A phenylalanine on a loop is the most distinctive residue of this site, an aromatic ring among aliphatic, small polar and charged side chains. The target is a carrier domain-containing protein from Actinomycetes, possibly a single domain of it, and the binder is a 76-residue minibinder.

Target sequence: MTQQTVTTAVEYHAQVSQIVNEELELEDGELTDSGHFIDDYDSDSLSLITVVSRIEKELGVAIPKTELGELFNLRLLVDAVVQYAKERADG

Starting binder: SPEGRPREELIENVVDYLEVSYILALDEGSGDDARFYKKFKKDAKRYKKKYPEIFAEAERRFKKKLAAAKKAAAKQ

Predicted complex (target, then binder):
Amino acid sequence: MTQQTVTTAVEYHAQVSQIVNEELELEDGELTDSGHFIDDYDSDSLSLITVVSRIEKELGVAIPKTELGELFNLRLLVDAVVQYAKERADG
Amino acid sequence: SPEGRPREELIENVVDYLEVSYILALDEGSGDDARFYKKFKKDAKRYKKKYPEIFAEAERRFKKKLAAAKKAAAKQ
């Protein structure tokens, strides 16, 4: 875990991608960094709430759920996870 | 539960959903959140119609959770 900050973004991208794929029921290769959760995948808000809840439960990273409207693609979501993971670790 | 997801897990997700709805209602939903809030309300109506028992139990749990939070805040 000594390189957690260097490899953490890559690991979070992989872990968050897996959660998003499962909750939005996406096919292999369908999820992209820039695909809009609502516009491109027709996701529903309960699925998006569930994604954030799973991120907190499984990765230990709490993202305020009220920010979901601004985190509308994978890139933005992963960036938020990395940001709040740093805030948790630094206190 | 519709896709093999445990019933208890579905209820807990709806409780989280109700918490977000309550918070957004207090904040009046700002700017770009309007699309998310509108979709949020539309989805809630659909899910409540489709899964009324799960939603009813989640509403009951949320109300207890909210009442406890209000009581705790009043003690400060």
């Amino acid at each position: 875990m000594t390189q957690q900050t260097v490899t953490t973004a890559v690991e979070y991208h992989a872990q968050v991608s897996q959660i998003v794929n499962e909750e939005l029921e996406l096919e292999d290769g369908e999820l992209t960094d820039s695909g809009h959760f609502i516009d491109d995948y027709d996701s529903d808000s309960l699925s998006l709430i569930t994604v954030v809840s799973r991120i907190e439960k499984e990765l230990g990273v709490a993202i305020p759920k009220t920010e979901l409207g601004e985190l509308f693609n994978l890139r933005l979501l992963v960036d938020a996870v990395v940001q709040y993971a740093k805030e948790r670790a630094d206190g | 539960s519709p896709e093999g997801r445990p019933r208890e897990e579905l209820i807990e997700n709806v409780v989280d959903y109700l918490e977000v709805s309550y918070i957004l209602a207090l904040d009046e939903g700002s700017g770009d959140d309007a699309r998310f809030y509108k979709k949020f309300k539309k989805d809630a109506k659909r899910y409540k119609k489709k899964y009324p028992e799960i939603f009813a139990e989640a509403e009951r749990r949320f109300k207890k959770k909210l009442a406890a939070a209000k009581k705790a805040a009043a003690k400060q």

Every structure and outcome here is computed, not measured in an experiment. Each variant is made from and compared with the template, meaning the best design so far, and replacements always refer to the binder.

The first variant combines Y17A in helix 1 with K39M and D43N in helix 2, and predicted binding is impaired. It removes a ring and two charges. Neither it nor the start can be placed reliably on the target, so contacts cannot explain the result.

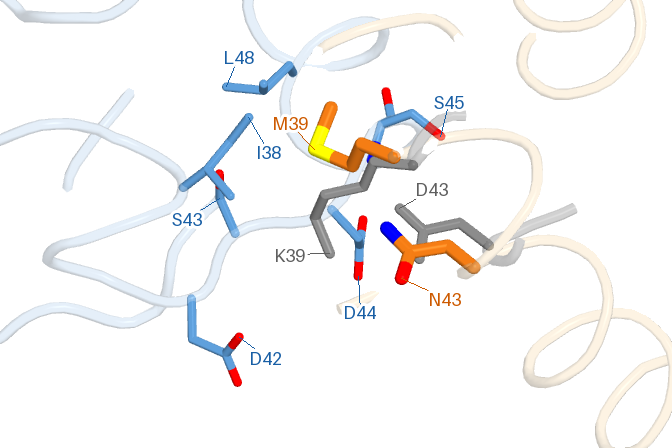
K39M and D43N, with old side chains gray, new ones orange and target residues, including I38, D42 and S45, blue. The close-ups each come from a single predicted structure, whose polar contacts are dashed; the text goes by what most predictions agree on, which may be fewer bonds.

D43Q alone leaves predicted affinity lower than before. A longer, neutral amide apparently serves less well than aspartate here, though the binding geometry is again uncertain. The start remains the template.

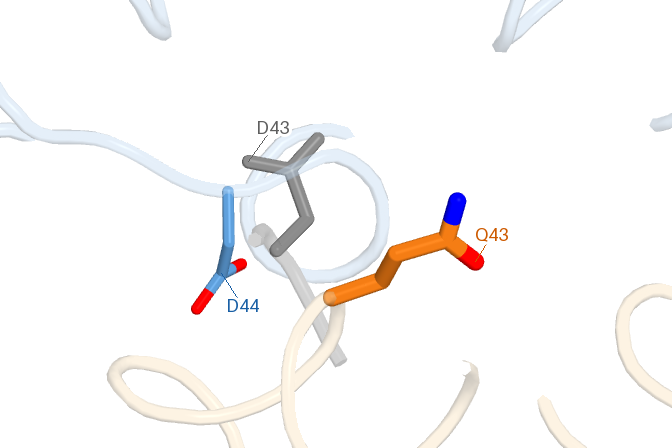
D43Q beside target D44, with the old binder laid onto the new pose.

Against the template, D32P in helix 2 ranks far higher for predicted binding. The binder now has a well-defined placement, yet the proline only grazes target G69 and E70. It may stiffen the local backbone, or help by removing a negative charge near target E70. This variant becomes the template.

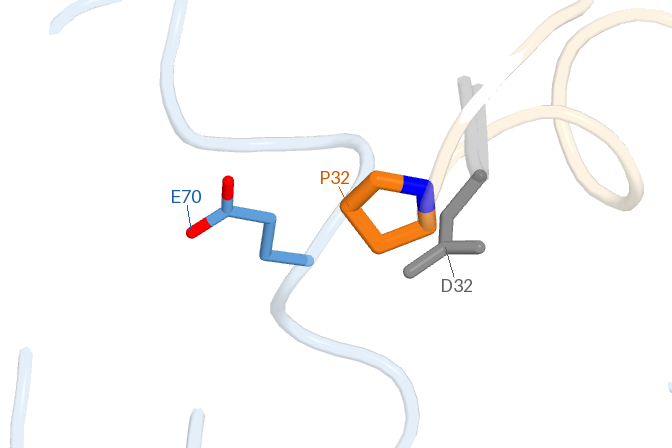
D32P beside target E70.

Under E12Y in helix 1, predicted affinity goes down. The glutamate forms a salt bridge with target K57, which the tyrosine hardly reaches. Losing that charge pair is the likely cost, despite a new hydrogen bond from binder K39 to the backbone of target S43.

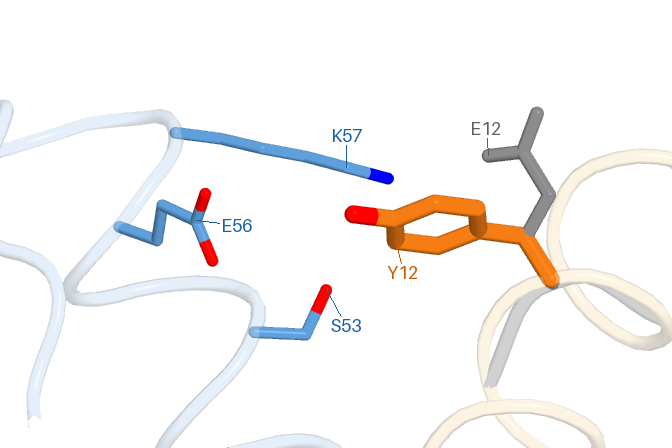
E12Y with target S53, E56 and K57.

The F36H variant underperforms the template by a wide margin in the predictions. From helix 2, the phenylalanine rests against target I38, G69, L71 and F72; with histidine, the binder has no dependable placement. A smaller, more polar ring probably suits this hydrophobic patch poorly.

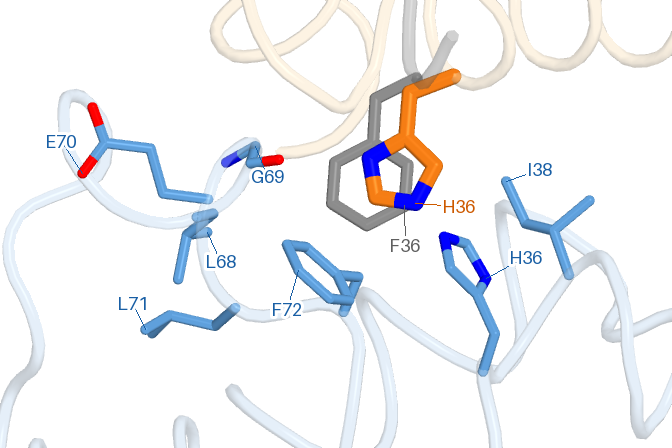
Binder F36H among target residues including I38, G69, L71 and F72.

When F36Y is introduced instead, predicted binding declines. Tyrosine keeps contact with target I38, G69 and F72 but loses L71, and binder D33 leaves target G69. Both replacements suggest that this patch prefers a ring without polar atoms, and the template keeps F36.

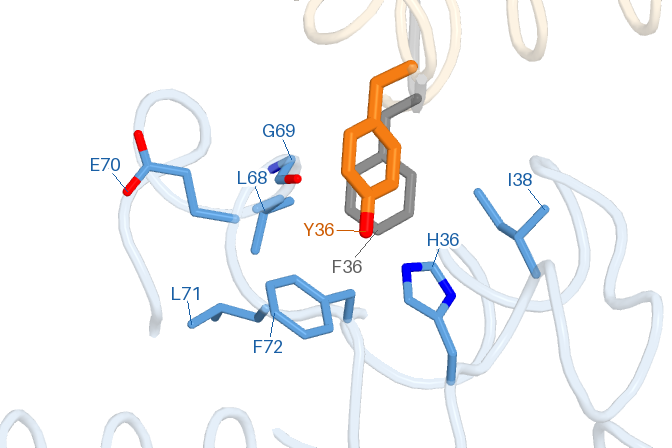
Binder F36Y among target residues including I38, G69, L71 and F72.

The binder is next changed by Y17H, with no net effect on predicted binding. Histidine lies against target S45 and I49 as tyrosine does, and adds a hydrogen bond to S45. Binder K39 and D43 also gain contacts, but binder E19 and I23 lose target K65, so gains and losses may cancel. The template is unchanged.

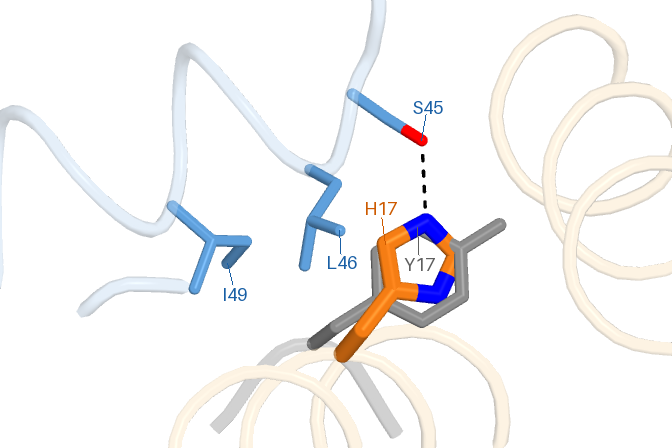
Y17H with target S45, L46 and I49.

The model suggests that N13R in helix 1 leaves affinity lower than before. Arginine preserves the asparagine's hydrogen bond to target S53 and adds packing against target T50 and S53. These contacts do not explain the decline: touching more of the target need not improve a design.

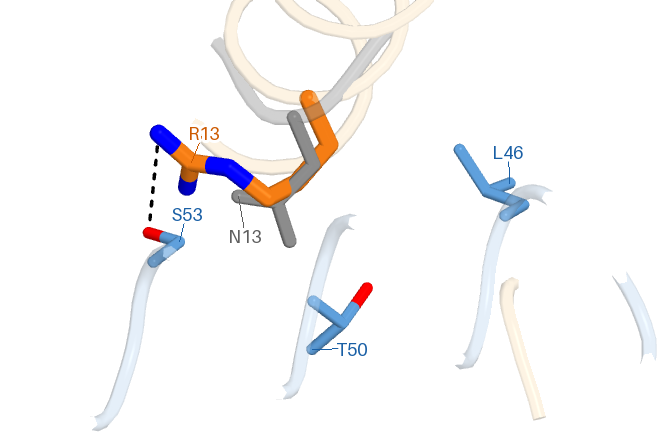
N13R with target L46, T50 and S53.

A variant carrying D33Y, F36Y and K39R, all in helix 2, ranks far below the template for predicted binding. Binder Y33 reaches beyond target G69 to E70 and F72. Binder R39 keeps target I38 and adds a salt bridge to target D42 and hydrogen bonds to the nearby backbone. However, binder Y36 loses target L71 and F72, and binder R46 loses its salt bridge to target D44. F36Y is unfavorable alone, but its share of this larger drop is unknown.

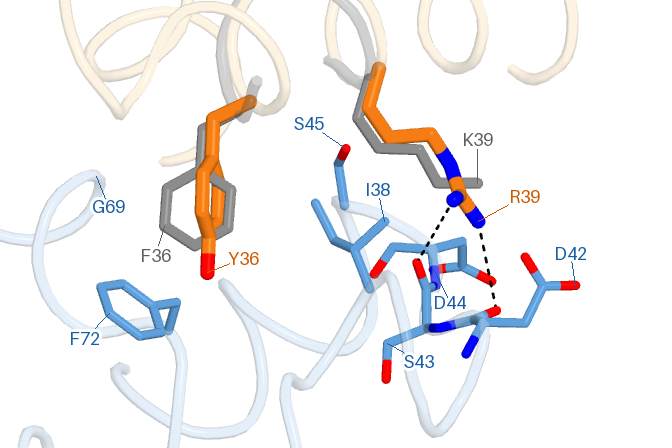
F36Y and K39R with target residues including I38, D42, G69 and F72.

Under R5F, in a binder loop, predicted affinity falls steeply. The arginine pairs with target E23 while lying near the like charge of target R54. With phenylalanine, the placement of the whole binder becomes uncertain, so the lost salt bridge cannot be separated from the effect of adding a rigid ring.

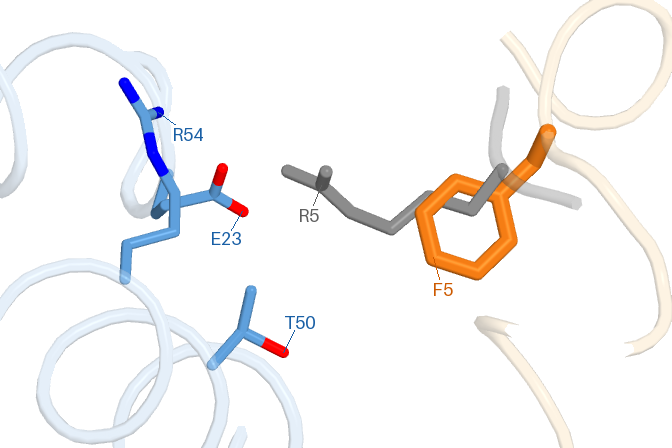
R5F with target E23, T50 and R54.

The set R5N, D43T and R46T also falls far short of the template in predicted binding. In the template, binder R5 pairs with target E23, binder D43 hydrogen-bonds to the backbone and side chain of target S45, and binder R46 in helix 2 pairs with target D44. The variant yields no reliable complex, and any of these replacements could contribute.

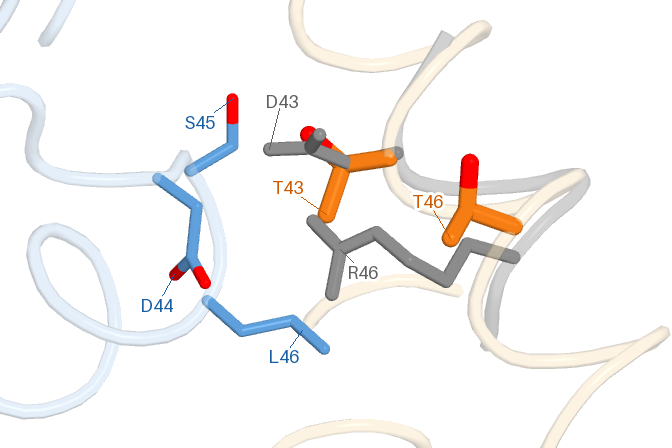
D43T and R46T with target D44, S45 and L46.

When D33L enters the template, predicted binding declines. Leucine keeps the aspartate's contact with target G69 and adds E70, but binder F36 loses target L71 and binder R35 loses its hydrogen bond to target H36. The bulkier side chain may nudge helix 2 out of position.

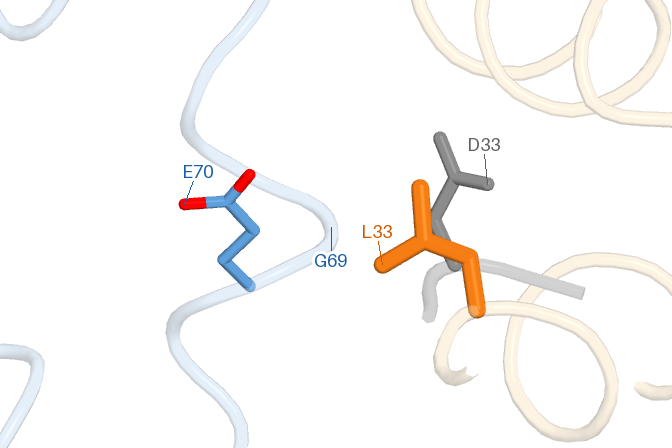
D33L with target G69 and E70.

The binder is changed by N13R, Y17H and D27Q, all in helix 1, and predicted binding is enhanced. Binder R13 again adds packing against target T50 and S53, while binder H17 hydrogen-bonds to target S45 and now touches L46 as well as I49. Binder Q27 bonds to the backbone of target T66, where the shorter aspartate has no lasting contact. Since N13R alone is unfavorable and Y17H neutral, D27Q is a plausible contributor, but no variant isolates it. All three are carried forward.

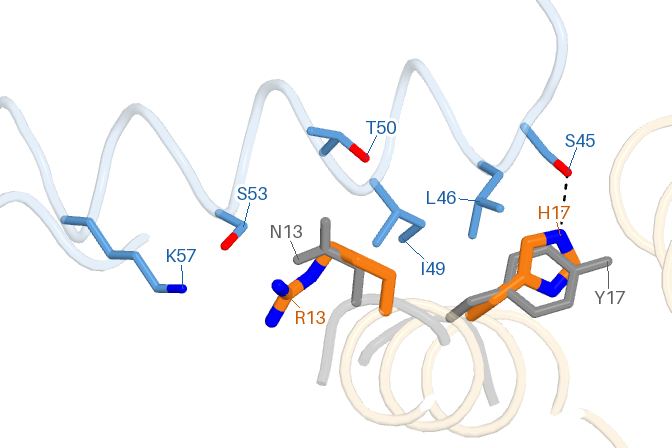
N13R and Y17H with target residues including S45, I49, T50 and S53.

Together, R13S, H17Y and R35L leave modelled affinity lower than before. Serine gives up target T50 and S53 and only brushes L46 and I49. Tyrosine loses target I49 and the hydrogen bond to target S45. Leucine, in helix 2, touches target H36 and D39 but cannot reproduce the arginine's hydrogen bond and salt bridge to them. The cost may be shared among these losses.

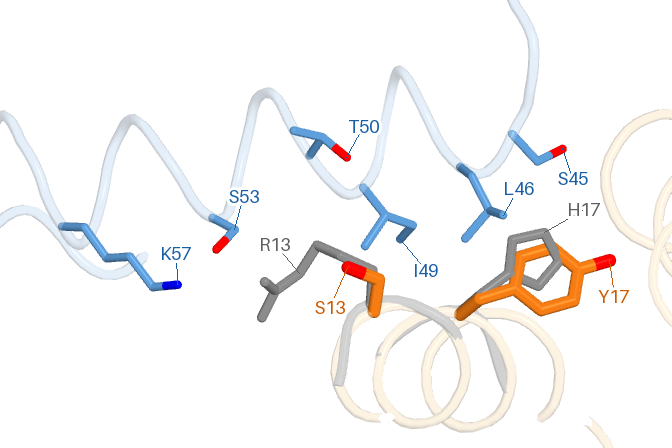
H17Y and R13S with target residues including S45, L46, I49 and S53.

Compared with the template, D33V ranks higher for predicted binding. The aspartate has no persistent contact in this template, whereas valine sits against target G69, and neighboring binder P32 gains target F72. Given the earlier result with leucine, the inference is that a compact nonpolar side chain best allows a close approach to the glycine. V33 joins the template.

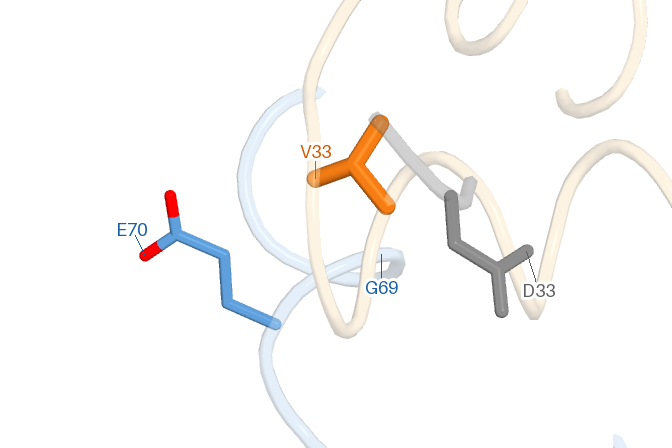
D33V with target G69 and E70, the old binder laid onto the new pose.

Under V33A, predicted affinity holds steady. Alanine still touches target G69, and their backbones now share a hydrogen bond. This fits a preference for small, uncharged residues here. The template keeps valine.

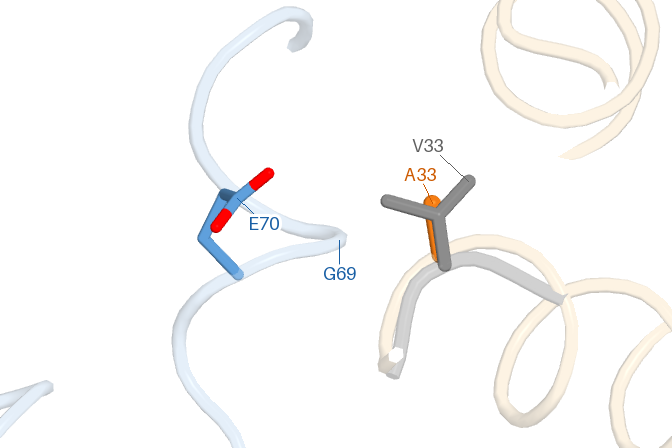
V33A with target G69 and E70.

The reversion H17Y underperforms the template in predicted binding. Tyrosine retains packing against target S45 and I49 but loses L46 and the hydrogen bond to S45. Binder Y47 also loses its bond to that serine, although binder R13 gains one to target S53. The two rings rank alike in an earlier template, so histidine's advantage seems to depend on the rest of the binder.

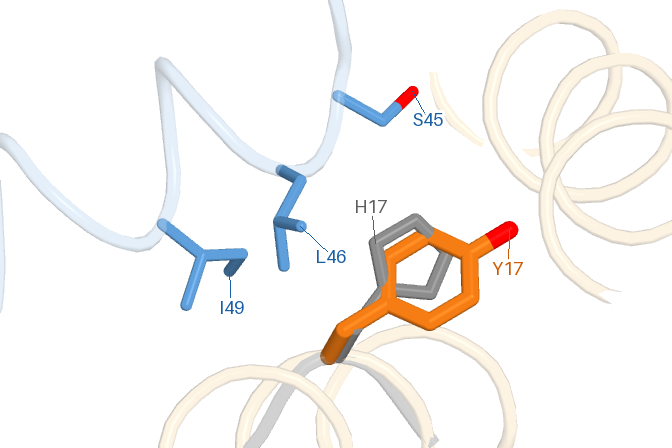
H17Y with target S45, L46 and I49.

Changing the binder by R46K has no net effect on predicted binding. Lysine makes the same salt bridge to target D44 as arginine, suggesting that either positive side chain serves. Arginine stays.

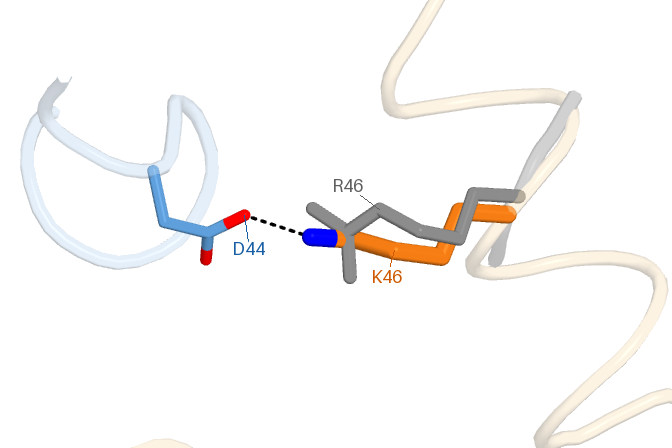
R46K beside target D44.

The model suggests that R5M, V14F and R35I leave affinity higher than before. Binder M5 gives up the salt bridge to target E23 and only skims target T50. Binder F14, in helix 1, presents a larger surface than valine to target L46. Binder I35 keeps target I38 but loses the salt bridge to target D39. Elsewhere, binder F36 gains target L48, while binder R13 and H17 lose target T50 and L46, respectively. Better hydrophobic packing may outweigh the lost charge pairs, but no single replacement can take the credit. All three are kept.

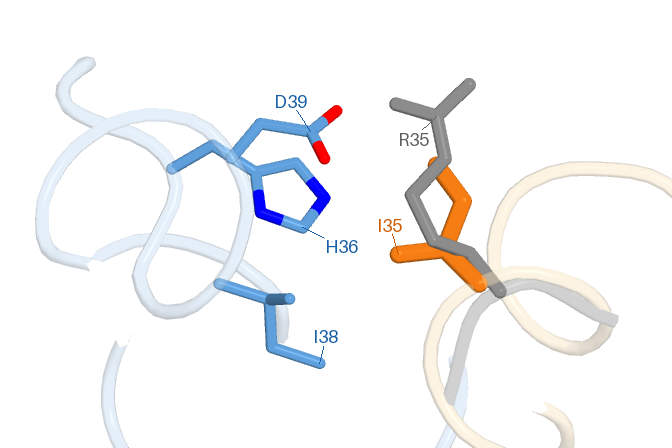
R35I with target H36, I38 and D39.

This last variant is the best of the series and ranks far above the start for predicted binding. It carries R5M, N13R, V14F, Y17H, D27Q, D32P, D33V and R35I, and its interface is modelled with confidence.

Final sequence: SPEGMPREELIERFVDHLEVSYILALQEGSGPVAIFYKKFKKDAKRYKKKYPEIFAEAERRFKKKLAAAKKAAAKQ

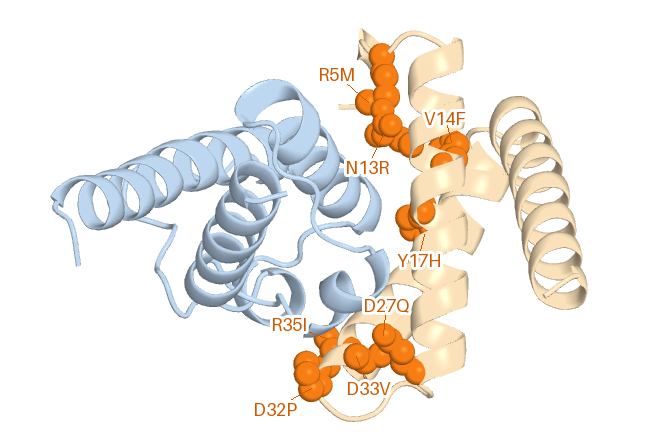
The final complex, with the target pale blue, the binder pale orange and side chains that differ from the start as orange spheres.

The predictions favor a binder whose helix 2 lays nonpolar side chains across target I38, L48, G69 and F72. That means phenylalanine at binder position 36, proline at 32, and valine or alanine at 33, with isoleucine accommodated at 35. Farther along, the target's surface turns polar, and the favored design answers with K39 against target D42, D43 and Y47 hydrogen-bonding around target S45, and arginine or lysine at 46 against target D44.

On helix 1, the predictions favor histidine at 17 for its apparent fit with target S45, and glutamate over tyrosine at 12. Binder F14 and V20 cover target L46 and I49, binder D16 and E19 pair with target K65, and binder Q27 reaches the backbone of target T66, though none of these is tested alone.

The replacements to avoid in the binder are polar rings at 36, aspartate at 32, aspartate or bulky residues at 33, glutamine at 43 and phenylalanine at 5. Arginine at 13 is unfavorable on its own and appears in a better-ranked design only alongside H17 and Q27.